# Reading a Nanobody Interface on CutA, One Replacement at a Time

Our target is CutA, a periplasmic protein from Sphingomonadales, linked by name to tolerance of divalent metal ions. The sequence modelled here may be one domain of it.

Target sequence: MGRTCAGTARVSDNGAALIWCPFPDVESAKAAAQVLLEERLVACANIAPAMTSVFRYKDKVQSATEAGALFKTTGALLDAAIERLAALHPYDTPAISGWHADSAPQTTVGWLHDETVGGD

The binder is a nanobody, a single antibody domain that usually reaches its target through three loops, CDR1 to CDR3.

Starting binder sequence: EVQLVESGGGLVQPGGSLRLSCAASGVTFPTLLMGWFRQAPGKGREFVATHLSGKYLERTNYADSVKGRFTISRDNAGNSVYLQMNSLRAEDTAVYYCLFLLVDRSNNDRLYHYWGQGTQVTVSS

Predicted starting complex, target first:
Amino acid sequence: MGRTCAGTARVSDNGAALIWCPFPDVESAKAAAQVLLEERLVACANIAPAMTSVFRYKDKVQSATEAGALFKTTGALLDAAIERLAALHPYDTPAISGWHADSAPQTTVGWLHDETVGGD
Amino acid sequence: EVQLVESGGGLVQPGGSLRLSCAASGVTFPTLLMGWFRQAPGKGREFVATHLSGKYLERTNYADSVKGRFTISRDNAGNSVYLQMNSLRAEDTAVYYCLFLLVDRSNNDRLYHYWGQGTQVTVSS
Repeated sequence: MGRTCAGTARVSDNGAALIWCPFPDVESAKAAAQVLLEERLVACANIAPAMTSVFRYKDKVQSATEAGALFKTTGALLDAAIERLAALHPYDTPAISGWHADSAPQTTVGWLHDETVGGD
Repeated sequence: EVQLVESGGGLVQPGGSLRLSCAASGVTFPTLLMGWFRQAPGKGREFVATHLSGKYLERTNYADSVKGRFTISRDNAGNSVYLQMNSLRAEDTAVYYCLFLLVDRSNNDRLYHYWGQGTQVTVSS
């Protein structure tokens, strides 16, 4: 990869991670967020209360109104949070996607660590 | 009660190697995640490596700063985790902590976390 090896990791470059997942409604998203926050697997959840989801199902394009949740955590806890979310989610096969942020301010990464298991 | 004990730290010259071990005792729930974090003087604790063995995912992750030099591994019983550290640099000087996440499958997969006490790694010529 073309990135230089000169930098010791900037905390922002290696520390933040995000998870996006649709939910049937705001209340189910809040319920999952409550558990993840209590277990300190995520630092917060941003919930969009109404979104139009468009998808293929049984060879047809369909739509539905859903809530979307963006969870914020650390790179170290990303997969553990996804694992827990899959167990909590009301859908049988929830569309959970997670990724590492390429960069974030050091104060953001510090806050994510402070509010989750990794910062103990 | 669950206790984690790290060992294997010490003083090593740049370019050298160390192998850290973390042994868990009192474990009564399956282990979901084992990991290594480190804390240098005056800095926050930072992620080094994790291995997750979950119902839905199995994944090993490394911090960019250690990829290719460090390798996390575990024993078959899942009560010990190791960190092989090669090509050590002064920047790797820190107290290294192990982390376990245990899952109580009889209680809606509730997670509990435990930290070890830390082991010092010093890389100096």

Residues are numbered sequentially along each chain, not by an antibody scheme. The structures and the outcomes below are all computed, not measured: each candidate is judged from a modelled complex and how well its interface scores.

Now the site. The nanobody lies against a target helix that offers small, greasy A76 and A80 beside charged D79, E83 and R84. In the starting model, binder CDR2 runs along this helix: L52 packs on D79 and A80, Y56 packs on E83, A86 and A87, and R59 forms a salt bridge with D79. Binder CDR1 adds L32 against E83. Binder CDR3 reaches R84 and L41, and also V117 near the target's C-terminal end. Which of these contacts tolerate change?

## 1. T50I and G54H

Two CDR2 positions change together. Binder T50 only grazes target A76, and binder G54, which has no side chain, only grazes target E83. What happens when T50 becomes isoleucine and G54 becomes histidine?

Prediction: the candidate is predicted to bind far worse, so the starting design remains the best design so far. The model no longer places the binder with confidence, so there are no new contacts to read. One possible reason is size, since histidine puts a bulky ring where glycine had none, but the pair cannot be separated.

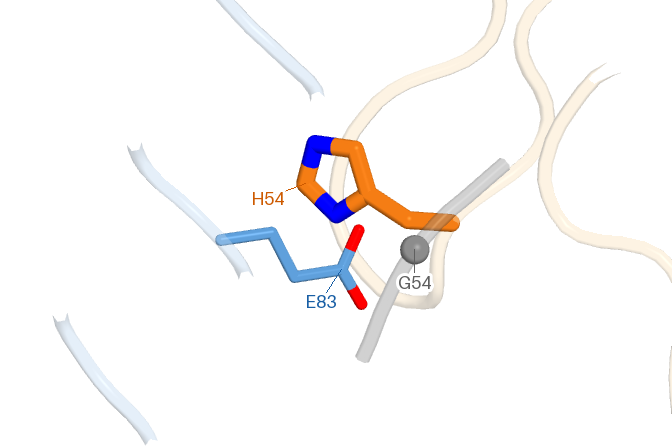
Close-up of G54H near target E83, with the old side chain in gray, the new one in orange and the target in blue. Each close-up shows one of several predicted models, with close polar atoms joined by dashes; the discussion ignores those that don't recur across predictions.

## 2. L33A and R110N

Binder L33, in CDR1, lies at the edge of target A76 and A80. Binder R110, in CDR3, lightly touches target E39 and R84. Can the interface spare a large greasy side chain and a positive charge?

Prediction: the pair is computed to be favorable, and this candidate becomes the best design so far. A33 makes no lasting contact, and N110 only brushes R84. Elsewhere, binder F47 now packs on target N14, and the backbone of binder D64 hydrogen-bonds to target D13, although those two acids sit close with like charges. The backbone bond from N108 to R84 is lost. Removing a positive charge near R84 may ease repulsion, but L33A could share the credit.

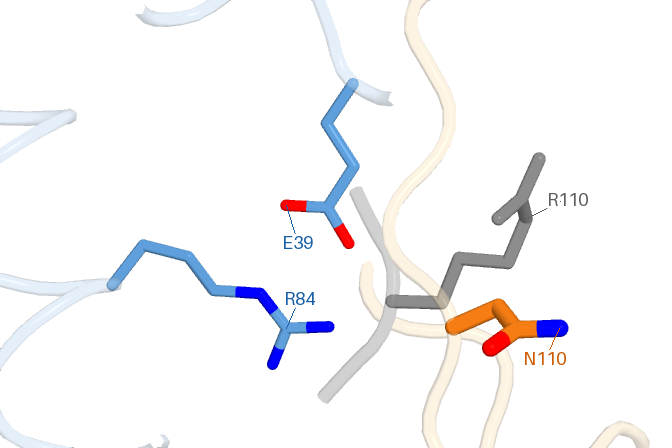
Close-up of R110N, with target E39 and R84.

## 3. G54H and L111D

G54H returns with a new partner. In the best design so far, binder L111 in CDR3 packs on target E39 and R84, and its backbone hydrogen-bonds to E39. Does an aspartate suit this spot?

Prediction: predicted binding is greatly reduced, and the candidate is dropped. Again the model finds no placement it trusts. Aspartate brings a negative charge toward negative E39, a plausible source of repulsion, yet G54H may be just as much to blame.

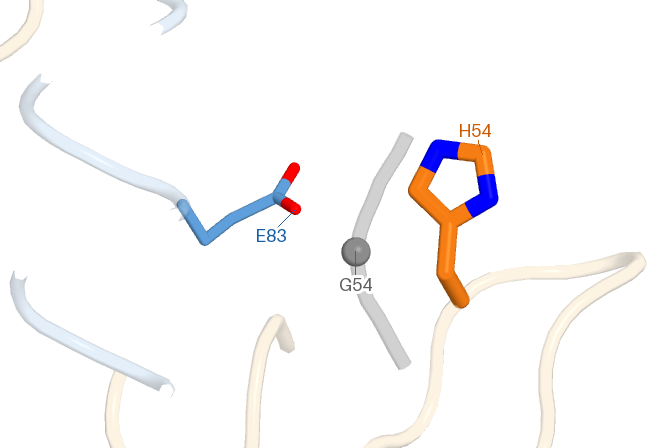
Close-up of G54H near target E83, with the variant laid onto the earlier design's pose.

## 4. N110R and L111A

Here arginine goes back in at binder position 110, where N110 lightly touches target R84, while neighboring L111 shrinks to alanine. Would a long positive side chain make up for a smaller greasy one?

Prediction: the candidate underperforms in silico, and the best design so far is kept. R110 does find partners, packing on target V35 and forming a salt bridge with target E38. A111 keeps the contacts of L111 to E39 and R84, but the D64 backbone bond to D13 disappears. Alanine offers less greasy surface than leucine, which may matter; a new salt bridge, at any rate, does not guarantee a gain.

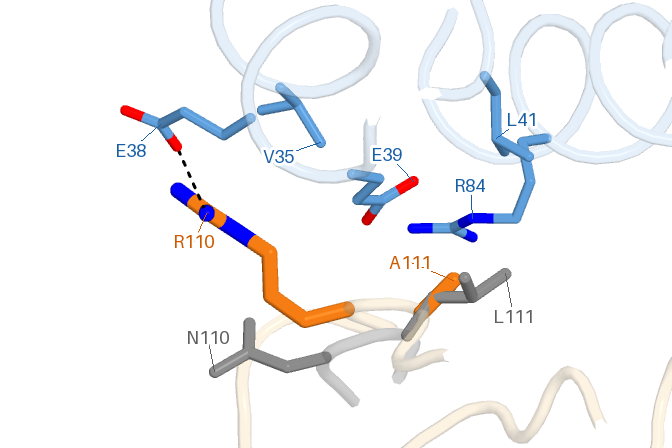
Close-up of L111A and N110R, with target V35, E38, E39, L41 and R84.

## 5. L32K and K55H

Binder L32 in CDR1 packs on target E83. Binder K55 in CDR2 reaches the same glutamate through its backbone. Should a lysine at 32, opposite in charge to E83, strengthen the meeting?

Prediction: the pair is predicted to be very harmful, and it is not carried forward. Confidence in the binder's placement is lost, so neither new side chain has contacts to interpret. Perhaps lysine's charge is a poor exchange for leucine's greasy surface, even near an acid, but K55H clouds the verdict.

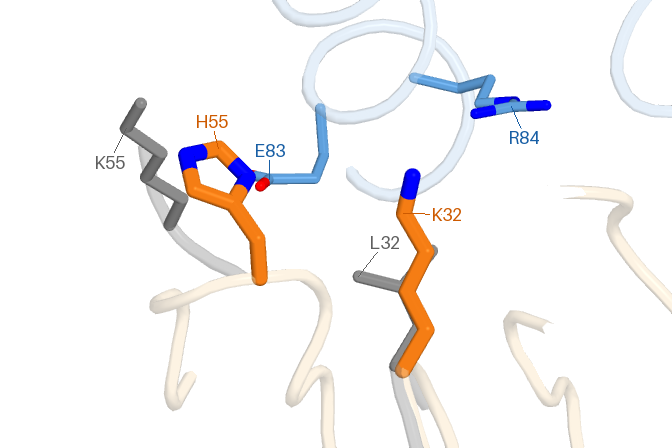
Close-up of K55H and L32K near target E83 and R84, with the variant laid onto the earlier design's pose.

## 6. N110R

Now the arginine is tested alone. Binder N110 merely grazes target R84. What does the change do without a second replacement beside it?

Prediction: this single replacement is computed to be unfavorable, so N110 stays. R110 only lightly touches E39 and R84. The N108 backbone bond to R84 returns and L111 packs on L41, but L111 no longer packs on E39, F37 loses G118 and F47 loses N14. Two positive charges near each other, R110 and target R84, offer a likely reason.

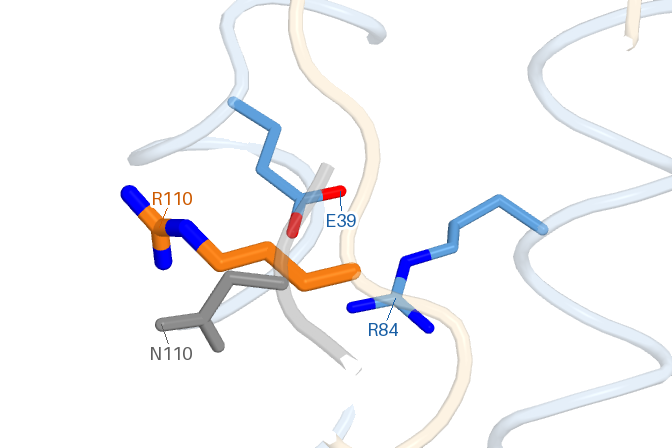
Close-up of N110R, with target E39 and R84.

## 7. K55R and L111E

K55R keeps the positive charge at a binder position whose backbone bonds to target E83. L111E puts an acid where leucine packs on target E39 and R84. Could R84 welcome that acid?

Prediction: the candidate is predicted to bind far worse and is set aside. No trustworthy placement emerges. As with aspartate, a negative side chain close to E39 may be repelled, whatever R84 offers in return. The part played by K55R remains unknown.

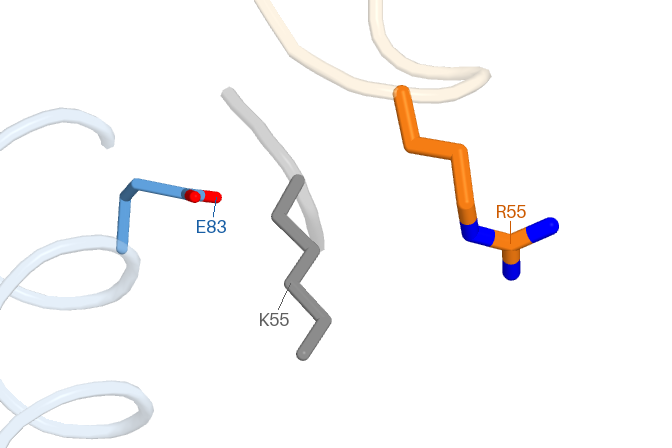
Close-up of K55R near target E83, with the variant laid onto the earlier design's pose.

## 8. L52Y

Binder L52 sits in CDR2 and packs on target D79, A80 and E83. Tyrosine is larger and aromatic, with a polar hydroxyl. Is there a use for it here?

Prediction: the change is predicted to be severely harmful, and L52 is retained. This time one replacement alone accounts for the result, and the model loses its confident placement. The likely reason is bulk: a large ring may not fit where leucine lies against the helix.

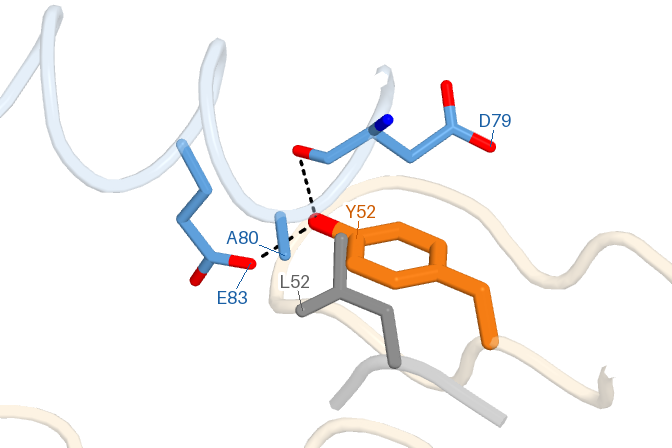
Close-up of L52Y, with target D79, A80 and E83.

## 9. L57Y and H113N

Binder L57, in CDR2, packs on target D79 and I82, and its backbone bonds to E83. Binder H113, in CDR3, packs on target V117. What if the first grows and the second shrinks?

Prediction: the candidate underperforms in silico by a wide margin, leaving the best design so far unchanged. The binder cannot be placed with confidence. Tyrosine's extra size at 57 is one possible cause, and the loss of histidine's ring at 113 is another.

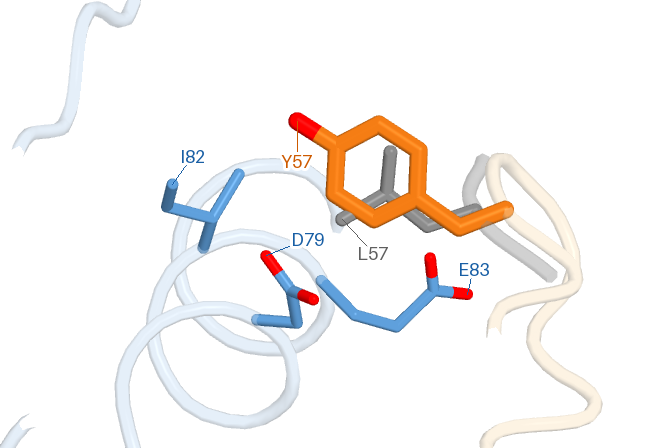
Close-up of L57Y, with target D79, I82 and E83.

## 10. L57N

The same leucine is tested alone, this time with a small polar side chain. Binder L57 still starts with its packing on target D79 and I82 and its backbone bond to E83. Does asparagine hold the position?

Prediction: predicted binding is reduced, though less drastically than in the previous candidate, and L57 stays. N57 keeps no steady contact with the target, and the D64 backbone bond to D13 is lost as well. Asparagine probably lacks the greasy surface that leucine offers here.

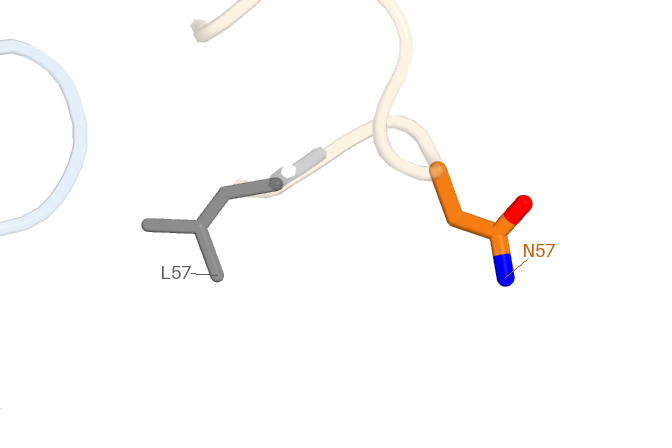
Close-up of L57N, with the old binder laid onto the new pose and no target residue close enough to be drawn.

## 11. L32F and L101V

Binder L32 packs on target E83, and binder L101 in CDR3 grazes target L41 and A80. Phenylalanine enlarges the first; valine trims the second. Do more contacts mean a better binder?

Prediction: the pair is predicted to be harmful, and neither replacement is kept. Yet F32 packs on A80, E83 and R84, more residues than before, and binder R45 gains packing on G118. Against this, V101 loses its light contacts and L99 no longer packs on V117. The contacts do not settle which change costs more.

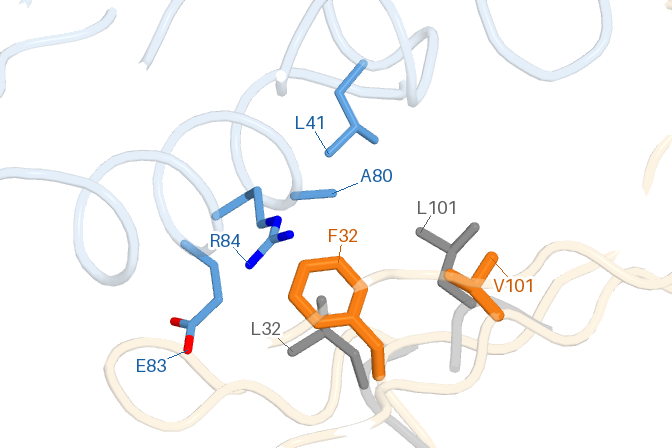
Close-up of L32F and L101V, with target L41, A80, E83 and R84.

## 12. L52K and L111T

Two packing leucines turn polar. Binder L52 lies on target D79, A80 and E83, and binder L111 on E39 and R84. With two acids near position 52, might lysine be at home?

Prediction: the candidate is computed to be strongly unfavorable, and the best design so far stands. No confident placement survives. The shared feature is lost greasiness, a reasonable suspect, but the two changes cannot be told apart.

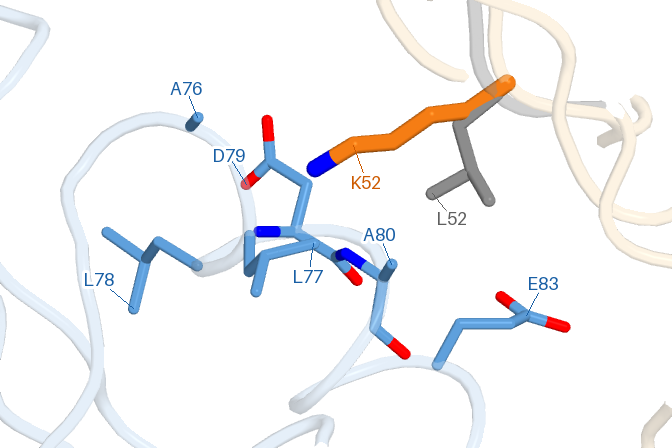
Close-up of L52K near target A76, L77, L78, D79, A80 and E83, with the variant laid onto the earlier design's pose.

## 13. D109Y and L111V

Binder D109, in CDR3, hydrogen-bonds to target R84 through its backbone. Next but one, L111 packs on E39 and R84. If the backbone can still reach R84, does the side chain at 109 matter?

Prediction: predicted binding is far worse, and the candidate goes no further. Curiously, Y109 keeps the backbone bond and V111 keeps every listed contact, so the contacts do not explain the fall. Losing aspartate's negative charge near positive R84 is one possibility.

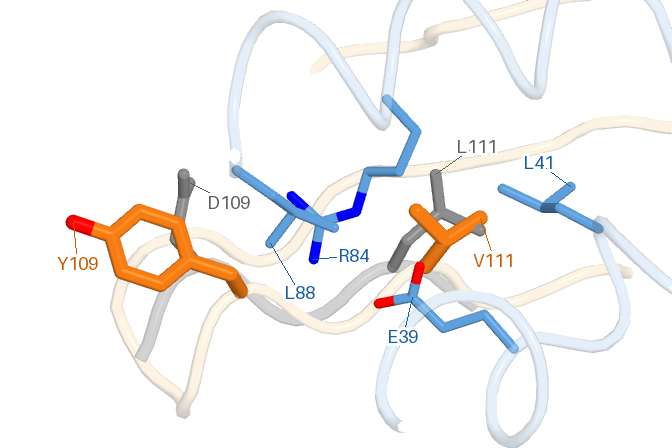
Close-up of L111V and D109Y, with target E39, L41, R84 and L88.

## 14. K55Y and Y56R

Neighbors in CDR2 change together. Both binder residues bond to target E83 through their backbones, and the Y56 side chain also packs on E83, A86 and A87. Can an arginine replace that tyrosine, with a new tyrosine next door?

Prediction: the pair is predicted to be very harmful, so K55 and Y56 remain. Y55 only skims E83, and R56 holds no steady contact. L57 loses its packing on I82 and its backbone bond to E83, while N61 trades its bond to D79 for one to the backbone of G75. Losing the aromatic packing on the two alanines is a likely part of the cost.

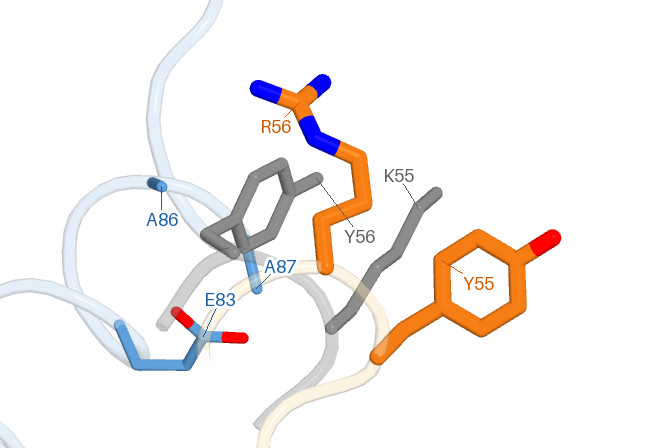
Close-up of Y56R and K55Y, with target E83, A86 and A87.

## 15. L99I and L111I

Isoleucine has the same atoms as leucine in a different shape. Binder L99 packs on target V117, and binder L111 on E39 and R84. Is equal greasiness enough?

Prediction: the candidate is predicted to bind worse and is not adopted. I99 merely grazes V117, while I111 keeps its contacts. N108 regains its backbone bond to R84, but N61 loses D79 and D64 loses D13. Side-chain shape may matter at 99, though the pair leaves this open.

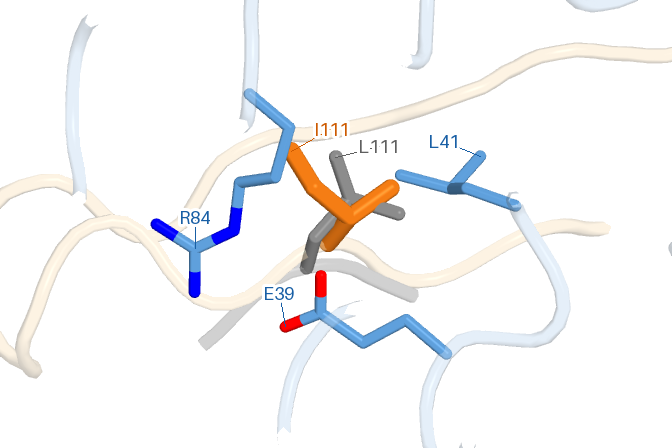
Close-up of L111I, with target E39, L41 and R84.

## 16. L32M and L52I

Two familiar positions receive new nonpolar side chains. Binder L32 packs on target E83, and binder L52 on D79, A80 and E83. How do methionine and isoleucine compare with the leucines?

Prediction: the pair outperforms the previous best in silico, and both replacements are carried forward. M32 packs on A80 as well as E83, and I52 keeps all three of its partners. The bond from N61 to D79 is lost. Both positions stay nonpolar and similar in size, which probably suits the alanine-bearing helix; the credit is shared.

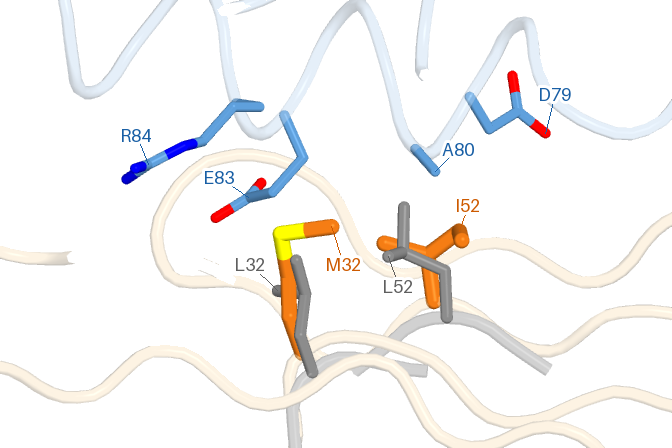
Close-up of L52I and L32M, with target D79, A80, E83 and R84.

## 17. T50M

Binder T50 returns, this time alone. It only grazes target A76. Does a longer, greasier side chain find anything more?

Prediction: the replacement is predicted to be helpful, and T50M joins the best design so far. M50 lightly touches A76, L77 and A80. In exchange, F37 stops packing on A76 and the F47 backbone loses its bond to N14. Methionine's nonpolar reach along this greasy patch is the likely benefit, although the contacts remain light.

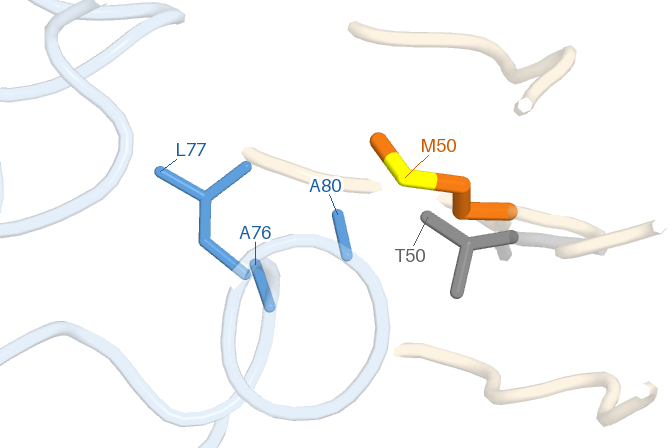
Close-up of T50M, with target A76, L77 and A80.

## The design that results

The overall best is this last candidate, predicted to be far better than the starting design. It carries L32M, L33A, T50M, L52I and R110N.

Final binder sequence: EVQLVESGGGLVQPGGSLRLSCAASGVTFPTMAMGWFRQAPGKGREFVAMHISGKYLERTNYADSVKGRFTISRDNAGNSVYLQMNSLRAEDTAVYYCLFLLVDRSNNDNLYHYWGQGTQVTVSS

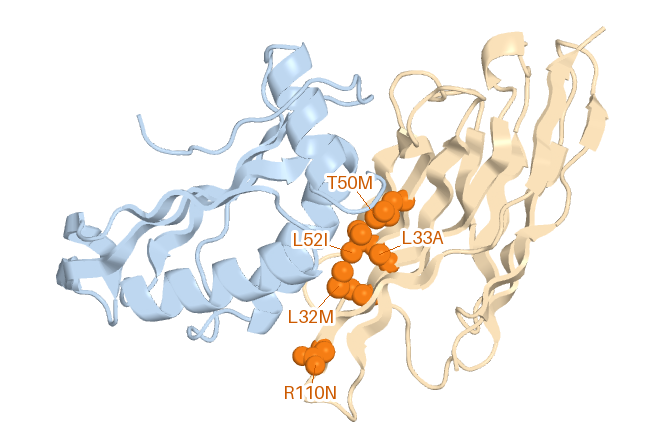
The whole final complex, with the target in pale blue, the binder in pale orange and the side chains that differ from the start shown as orange spheres.

## What this target wants from a binder

The predictions favor a nonpolar CDR2 and CDR1 surface against the target helix around A76, A80 and E83. At binder position 52, leucine or isoleucine serves; tyrosine alone is strongly disfavored, and lysine fails in a pair. At 32, methionine does well in a pair, while lysine and phenylalanine appear only in losing pairs. At 50, methionine helps by itself. Leucine at 57 is worth keeping, since asparagine alone is harmful.

Around target E83, the predictions favor leaving K55 and Y56 alone. Every pair that alters K55 fares far worse, though no test isolates it. Y56 packs on A86 and A87, and its one replacement, also paired, fails. Glycine at 54 also looks prudent, because histidine appears in two poor pairs.

In CDR3, leucine at 111 is the safest choice beside E39 and R84: six alternatives all sit in losing pairs, and the two acids do especially badly. At 110, asparagine is preferred to arginine, which is harmful even alone. D109 and L99 are best kept, with less certainty. R59, whose salt bridge answers target D79, is never tested.

Above all, avoid judging a replacement by its contacts alone. Here a new salt bridge and extra packing both accompany worse predictions, and only experiment can show whether any of these designs truly binds.